Scientist: The target is a T9SS type A sorting domain-containing protein from a Mucilaginibacter species: EREALPPYQLLTFTGQKITSGVQLNWVASNAGTYTGFVLEKEGADNTFSPIYTTQSNNSSKYGFVDNNPVIGNNIYRLAQNDINGNITYSSLITIGYNNVSSNGYFSVYPNPSKSIINVLVNSTTANNANYTADIYNASGVLMDHRLLSTYTWTEDVSSYKEGVYIIALKNTNGDGLEMEKFIKIK

The starting nanobody, numbered sequentially, is: QVQLVESGGGLVQAGGSLRLSCAASGFTIGNYATHWYRQAPGKEREWVAAISGGGGRTHYADSVKGRFTISRDNAKNTVYLQMNSLKPEDTAVYYCNVEVVTASLTLTSYWGQGTQVTVSS

Predicted starting complex, target first:
Amino acid sequence: EREALPPYQLLTFTGQKITSGVQLNWVASNAGTYTGFVLEKEGADNTFSPIYTTQSNNSSKYGFVDNNPVIGNNIYRLAQNDINGNITYSSLITIGYNNVSSNGYFSVYPNPSKSIINVLVNSTTANNANYTADIYNASGVLMDHRLLSTYTWTEDVSSYKEGVYIIALKNTNGDGLEMEKFIKIK
Amino acid sequence: QVQLVESGGGLVQAGGSLRLSCAASGFTIGNYATHWYRQAPGKEREWVAAISGGGGRTHYADSVKGRFTISRDNAKNTVYLQMNSLKPEDTAVYYCNVEVVTASLTLTSYWGQGTQVTVSS
Repeated sequence: EREALPPYQLLTFTGQKITSGVQLNWVASNAGTYTGFVLEKEGADNTFSPIYTTQSNNSSKYGFVDNNPVIGNNIYRLAQNDINGNITYSSLITIGYNNVSSNGYFSVYPNPSKSIINVLVNSTTANNANYTADIYNASGVLMDHRLLSTYTWTEDVSSYKEGVYIIALKNTNGDGLEMEKFIKIK
Repeated sequence: QVQLVESGGGLVQAGGSLRLSCAASGFTIGNYATHWYRQAPGKEREWVAAISGGGGRTHYADSVKGRFTISRDNAKNTVYLQMNSLKPEDTAVYYCNVEVVTASLTLTSYWGQGTQVTVSS
């Protein structure tokens, strides 16, 4: 009979756009308390179907690349099976995907920056739709949110503390298009 | 495990009010930005409001400014959207979205399942 172990704990479940698709990664503790995982993806009918099934392993780390993402929202959840037959689901994660690649959606300069950044958006992106730009600091604080339709803009970052910042471009519906980092100095 | 659960939707007459909640588990919601989006039947999902992590700076779409207020209760790990002076045009499924900054300094977007708001004339 199995000993009593601490409750199952999904520590992280993340995804990110990569050139070949969507990279999903997760980390789970207490490997002895679960038997496996089913990574599920929402289809066009708003139902989830399995796209990857794996058993628990000695490592706590797991990964899968969805090589067939849809343009737009790719919505995933993780089903974890425990040794008692119970199923626990993660929160949904959503990864925006499109086929625009190489050289990215946009450039940020100067990088590092002292007082301003200039953002130059790929013309294909600007021609396709309005978009939003969010700037986050490394701690997750939303520094700015802008609705834009131009190829270029300038952001005054003189009041930002030194550190690394993330700029995320998104469709106005919240689907991620691309992100870049910049470094604020002095 | 990370979960976001919206609640507080329902049927209300024009001019009325509703308060939506987005309760988080598995992470501290106040560390990250929370956004509200909505999707009306037959339309694309659109952005409504956001509250920053940390100090809680807020942002609003022009269509809701002055009528909606986003706030956060860190003790309850919950973000709220107070919707006043509701119009039939506000009818939609409302979704909360949290943008989590990872240790590798990338973003992961988490979404709730949505809550229906219906505003009758």

All structures and outcomes here are predictions, untested by experiment.

What does changing binder threonine 108 to phenylalanine, in CDR3, do?

Colleague: It ranks far higher and becomes the reference, the design that carries forward. Threonine rests against target Thr14, whereas the binder now shifts and sets the ring against target Gly43, Ala44 and Val70. These small or nonpolar residues plausibly suit a broad hydrophobic face.

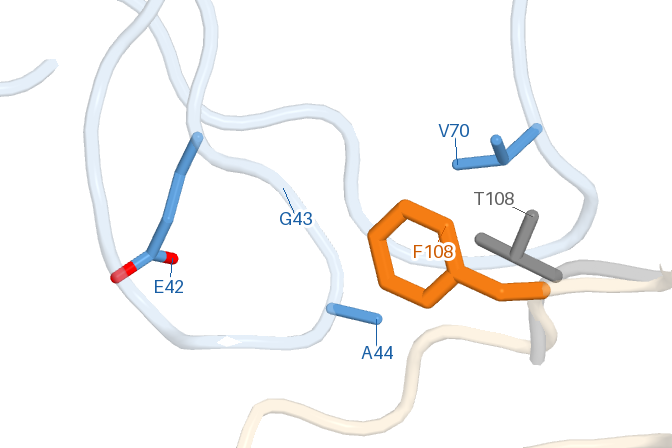
Threonine 108 to phenylalanine, with the old binder overlaid on the new pose, the old side chain gray, the new orange, and target Glu42, Gly43, Ala44 and Val70 blue. Dashes in these pictures mark polar contacts in a single prediction; some don't hold up in repeat predictions, and the text doesn't count them.

Scientist: And its neighbor, leucine 107 to phenylalanine?

Colleague: That variant ranks far lower. Leucine touches target Ile71 and shares a backbone hydrogen bond with it. With phenylalanine, the binder cannot be placed reliably, so there are no new contacts to explain the drop.

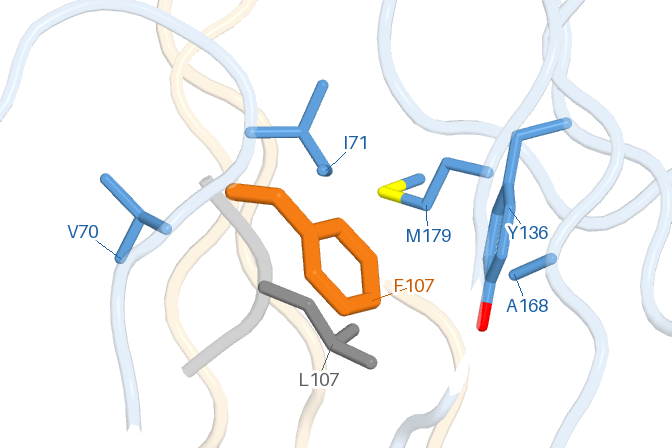
Leucine 107 to phenylalanine, with target Val70, Ile71, Tyr136, Ala168 and Met179.

Scientist: What about threonine 102 to phenylalanine, also in CDR3?

Colleague: The calculation strongly disfavors it. Threonine only grazes target Ala44, yet the replacement leaves the binding arrangement uncertain. Losing so faint a contact hardly accounts for that.

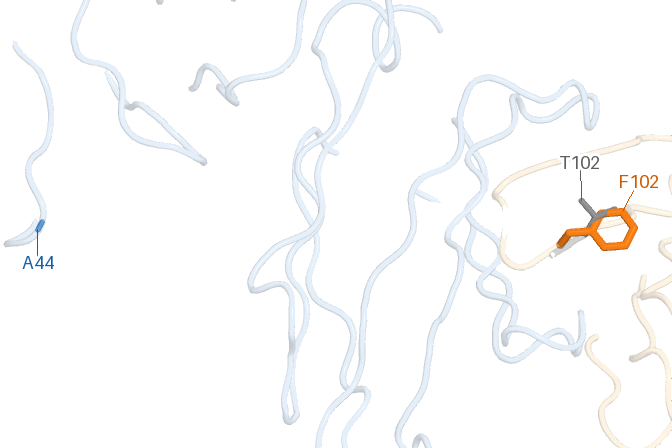
Threonine 102 to phenylalanine, with target Ala44.

Scientist: Suppose CDR3 takes leucine 105 to phenylalanine together with phenylalanine 108 to glutamate.

Colleague: The pair ranks far worse. Leucine 105 lies against target Ile166 and Lys181 and makes a backbone hydrogen bond with Asn73. Phenylalanine keeps only Lys181 and adds Ala138. Glutamate 108 gives up the target's Gly43, Ala44 and Val70 patch. Either replacement could contribute to the loss.

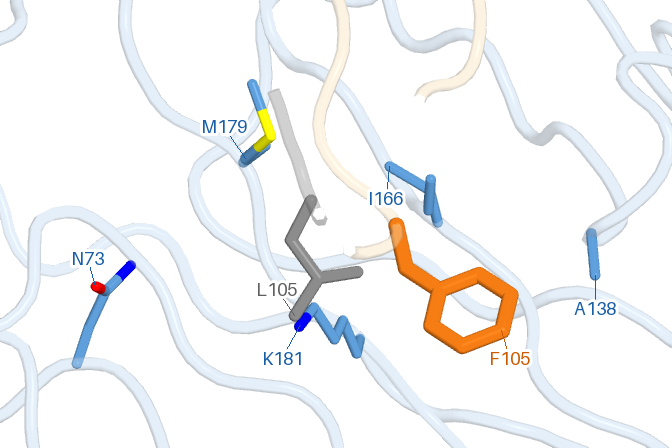
Leucine 105 to phenylalanine, with target Asn73, Ala138, Ile166 and Lys181.

Scientist: How about glutamate 99 to methionine with leucine 105 to tyrosine, in the same loop?

Colleague: This variant underperforms in silico. Glutamate hydrogen bonds to target Tyr136 and forms a salt bridge with Lys170, though it sits near the negative Asp134. Methionine avoids that repulsion but merely leans on Tyr136. Tyrosine 105 adds target Ala138 and Val164 while losing the backbone bond to Asn73. The lost polar bonds may outweigh the added packing, but the two effects aren't separated.

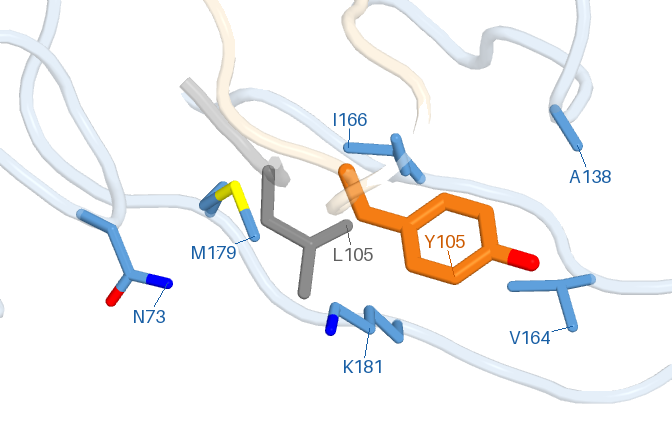
Leucine 105 to tyrosine, with target Asn73, Ala138, Val164, Ile166 and Lys181.

Scientist: In CDR2, what comes of serine 52 to tyrosine?

Colleague: It ranks lower. Both side chains touch target Leu142, so the larger ring finds no new partner. The contacts don't reveal why it costs something.

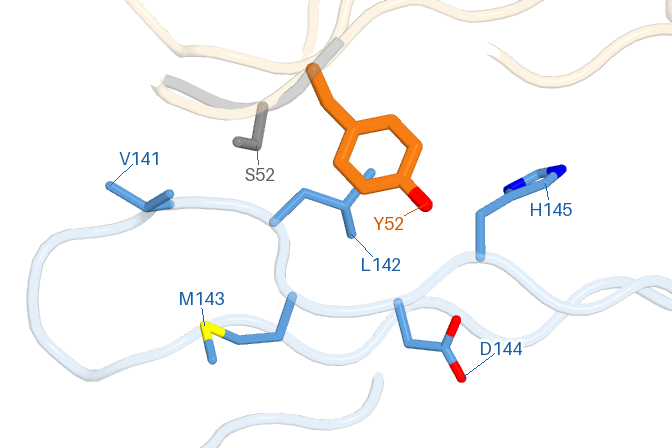
Serine 52 to tyrosine, with target Val141 through His145.

Scientist: What does binder phenylalanine 108 to glutamate do alone?

Colleague: It is predicted to be harmful, though less so than when paired with phenylalanine 105. The ring's contacts with target Gly43, Ala44 and Val70 disappear, and glutamate finds no lasting partner. A carboxylate probably prefers water to that nonpolar patch. The milder drop suggests that the replacement at 105 adds its own cost in the pair.

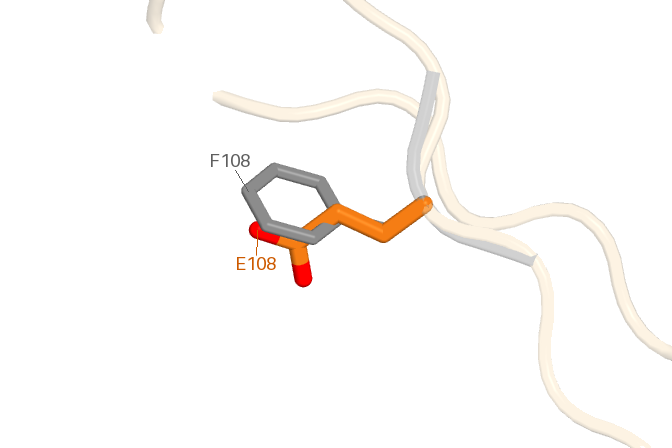
Phenylalanine 108 to glutamate, with the old binder overlaid on the new pose.

Scientist: And histidine 59 to asparagine in CDR2, plus valine 101 to methionine in CDR3?

Colleague: Together they rank far below the reference. Histidine sits against target Asp144, while asparagine only brushes His145. Methionine keeps valine's contact with target Ile166 but trades Tyr136 for Ala138 and Gly140. Both sites lose a partner, so the blame can't be assigned to one.

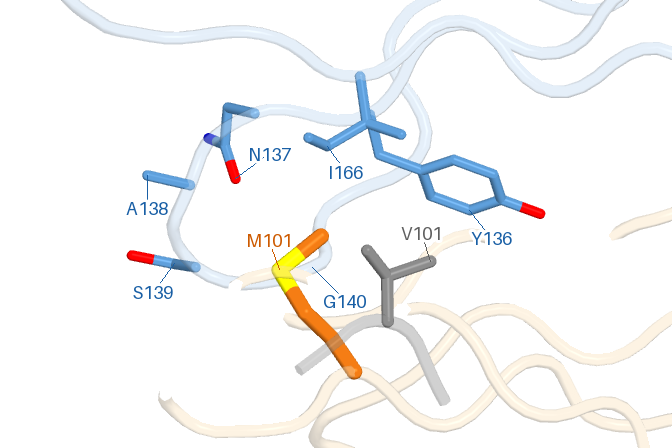
Valine 101 to methionine, with target Tyr136, Ala138, Gly140 and Ile166.

Scientist: How does binder glutamate 99 to proline fare?

Colleague: It ranks much worse. Proline touches target Tyr136 but cannot supply glutamate's hydrogen bond to it or the salt bridge to Lys170. Binder Ser104 and Thr106 also lose their bonds to target Asn73, hinting that the rigid ring disturbs the loop further along.

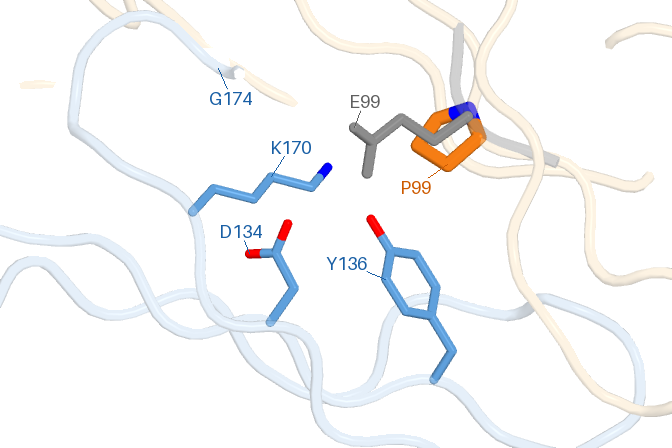
Glutamate 99 to proline, with target Asp134, Tyr136 and Lys170.

Scientist: What about binder valine 101 to leucine?

Colleague: The calculation disfavors it. Leucine retains target Tyr136 and Ile166 and adds Gly140, while binder Ser104 loses its backbone bond to target Asn73. Compact valine may fit better than a longer chain, although the contacts don't settle this.

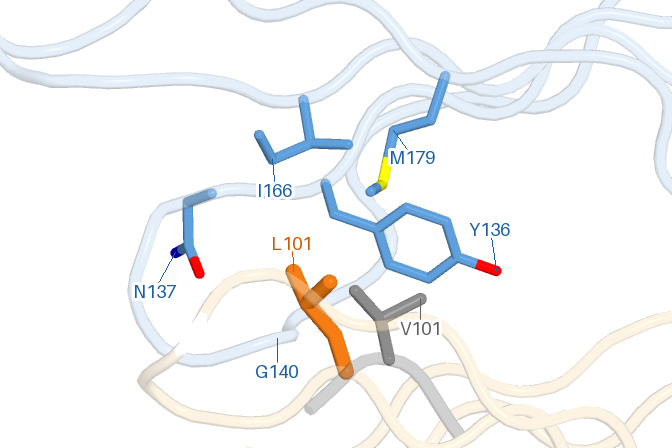
Valine 101 to leucine, with target Tyr136, Gly140, Ile166 and Met179.

Scientist: And leucine 107 to tryptophan, in CDR3?

Colleague: It is predicted to be harmless, ranking about level, so leucine stays. Tryptophan preserves the packing and backbone bond with target Ile71 and also reaches Ala168, Lys170, Gly176 and Met179. Meanwhile binder Glu99 loses its hydrogen bond to target Tyr136, so gains and losses may cancel. Size alone evidently doesn't explain the phenylalanine result here.

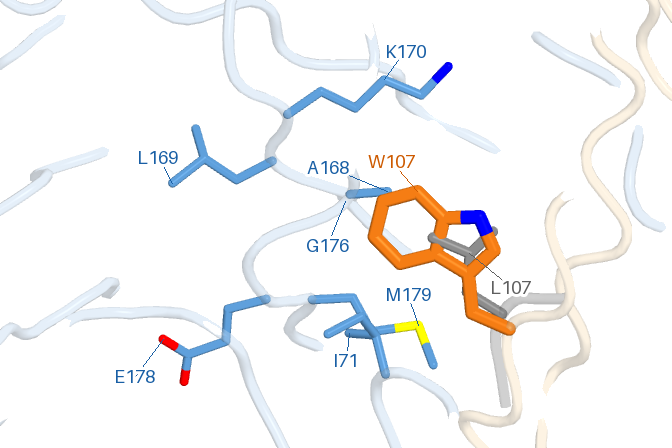
Leucine 107 to tryptophan, with target Ile71, Ala168, Lys170, Gly176 and Met179.

Scientist: What happens with binder phenylalanine 108 to tryptophan?

Colleague: The ranking is essentially unchanged, and the reference keeps phenylalanine. Tryptophan covers the same target Gly43, Ala44 and Val70 and extends to Glu42. Either aromatic ring seems sufficient for this patch.

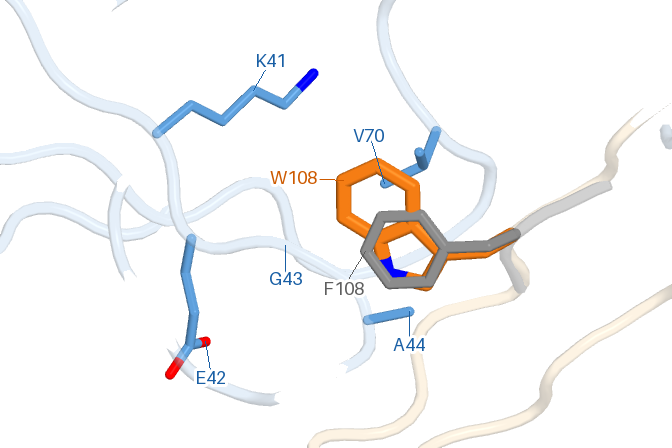
Phenylalanine 108 to tryptophan, with target Glu42, Gly43, Ala44 and Val70.

Scientist: In CDR1, what about glycine 26 to isoleucine with isoleucine 29 to leucine?

Colleague: This variant outperforms the reference in silico, and both replacements carry forward. Neither original residue has a persistent target contact. Afterward, isoleucine 26 just skims target Asp45 and leucine 29 still has none. Elsewhere, binder Phe27 gains target Ala44, binder Leu105 gains target Glu180, and binder Thr106 gains target Gly72. The benefit may therefore be indirect, and neither replacement can be credited alone. Binder Ser104 loses its bond to target Asn73 here too, so that bond appears dispensable.

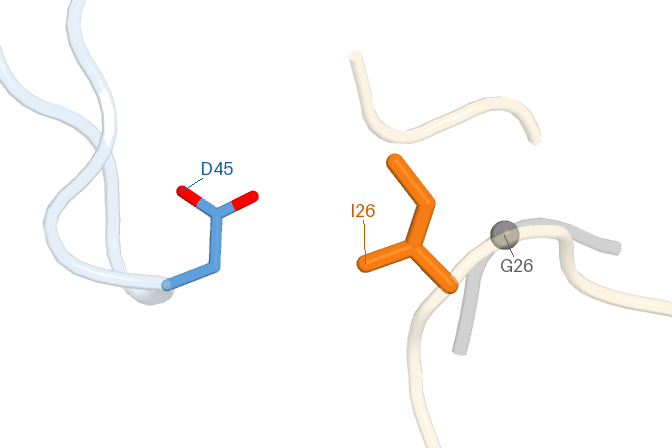
Glycine 26 to isoleucine, with target Asp45.

Scientist: Back in CDR3, how does threonine 106 to valine compare?

Colleague: It ranks far lower. Threonine nestles against target Val70 and Gly72 and hydrogen bonds to the backbone of Asn73. Valine has a similar shape but no hydroxyl, and makes only a glancing contact with target Met179. The binder shifts, and its Phe27 and Val100 leave target Ala44. The hydroxyl probably helps anchor the loop.

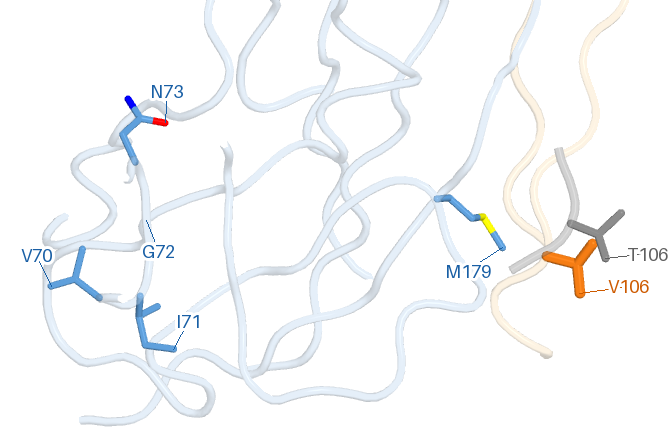
Threonine 106 to valine, with target Val70, Gly72, Asn73 and Met179.

Scientist: And tyrosine 110 to arginine, further along CDR3?

Colleague: That is predicted to be very harmful. Tyrosine lies on target Ala44 and hydrogen bonds to its backbone, whereas arginine holds no stable contact. Binder Phe27 and Val100 lose Ala44 as well, suggesting that the tyrosine supports a cluster around it.

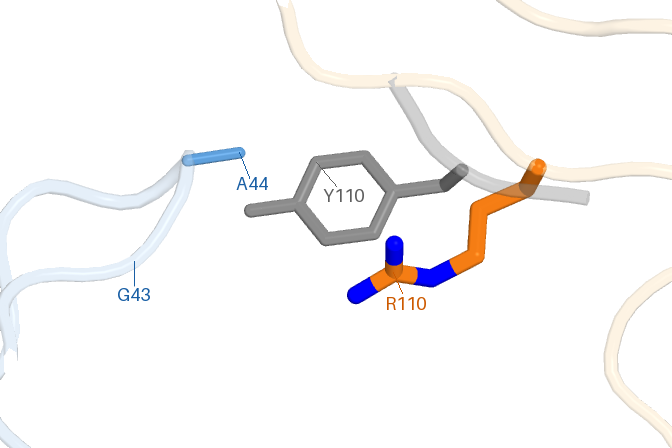
Tyrosine 110 to arginine, with target Gly43 and Ala44.

Scientist: What about binder threonine 102 to arginine?

Colleague: The calculation favors it, and it becomes the reference. Threonine by now only brushes target Ile166. Arginine forms a salt bridge with target Glu42 and hydrogen bonds to Asn46 and the Ala44 backbone. Its long reach and positive, hydrogen-donating tip plausibly suit these oxygen-bearing groups in a way phenylalanine cannot.

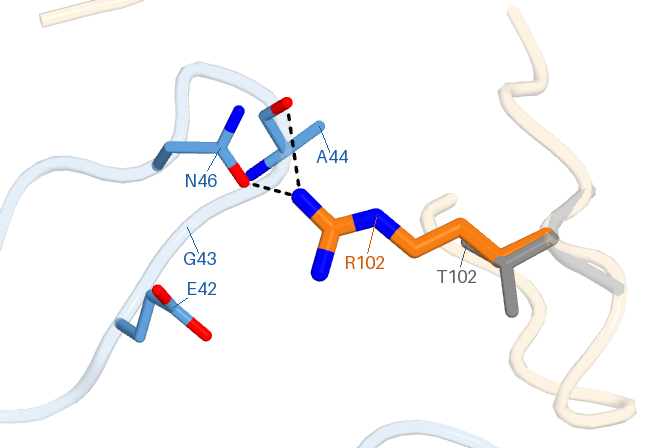
Threonine 102 to arginine, with target Glu42, Gly43, Ala44 and Asn46.

Scientist: Which design ranks highest overall?

Colleague: This one, far above the start and with a confidently predicted interface. It combines glycine 26 to isoleucine, isoleucine 29 to leucine, threonine 102 to arginine and threonine 108 to phenylalanine.

Its sequence is: QVQLVESGGGLVQAGGSLRLSCAASIFTLGNYATHWYRQAPGKEREWVAAISGGGGRTHYADSVKGRFTISRDNAKNTVYLQMNSLKPEDTAVYYCNVEVVRASLTLFSYWGQGTQVTVSS

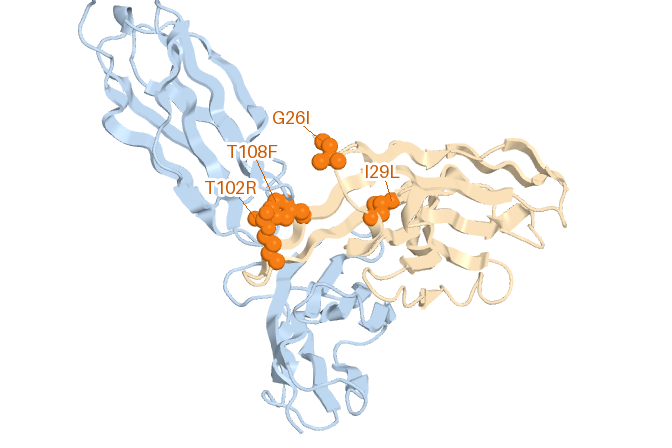
The whole final complex, with the target pale blue, the binder pale orange and the side chains that differ from the start as orange spheres.

Scientist: So what does this target want from a binder?

Colleague: The predictions favor a CDR3 that engages three areas. Around target Glu42 to Asn46, they prefer an aromatic ring at binder position 108, tyrosine at 110 and arginine at 102. Along target Ile71 to Asn73, they favor the hydroxyl of binder Thr106 and a backbone bond from leucine or tryptophan at 107. At target Tyr136, Ile166 and Lys170, they favor glutamate at binder position 99, compact valine at 101 and probably leucine at 105, which changes only in paired variants.

In the model, framework Tyr37 and Arg45 add support at target Asn173 to Asp175, and CDR2 lies along target Val141 to Asp144. The calculations argue against glutamate at binder position 108, arginine at 110, phenylalanine at 102 or 107, tyrosine at 52, longer chains at 101, and removing the polar groups at 99 or 106. Extra contacts alone don't reliably raise predicted binding, so each side chain should match the chemistry of the patch it faces.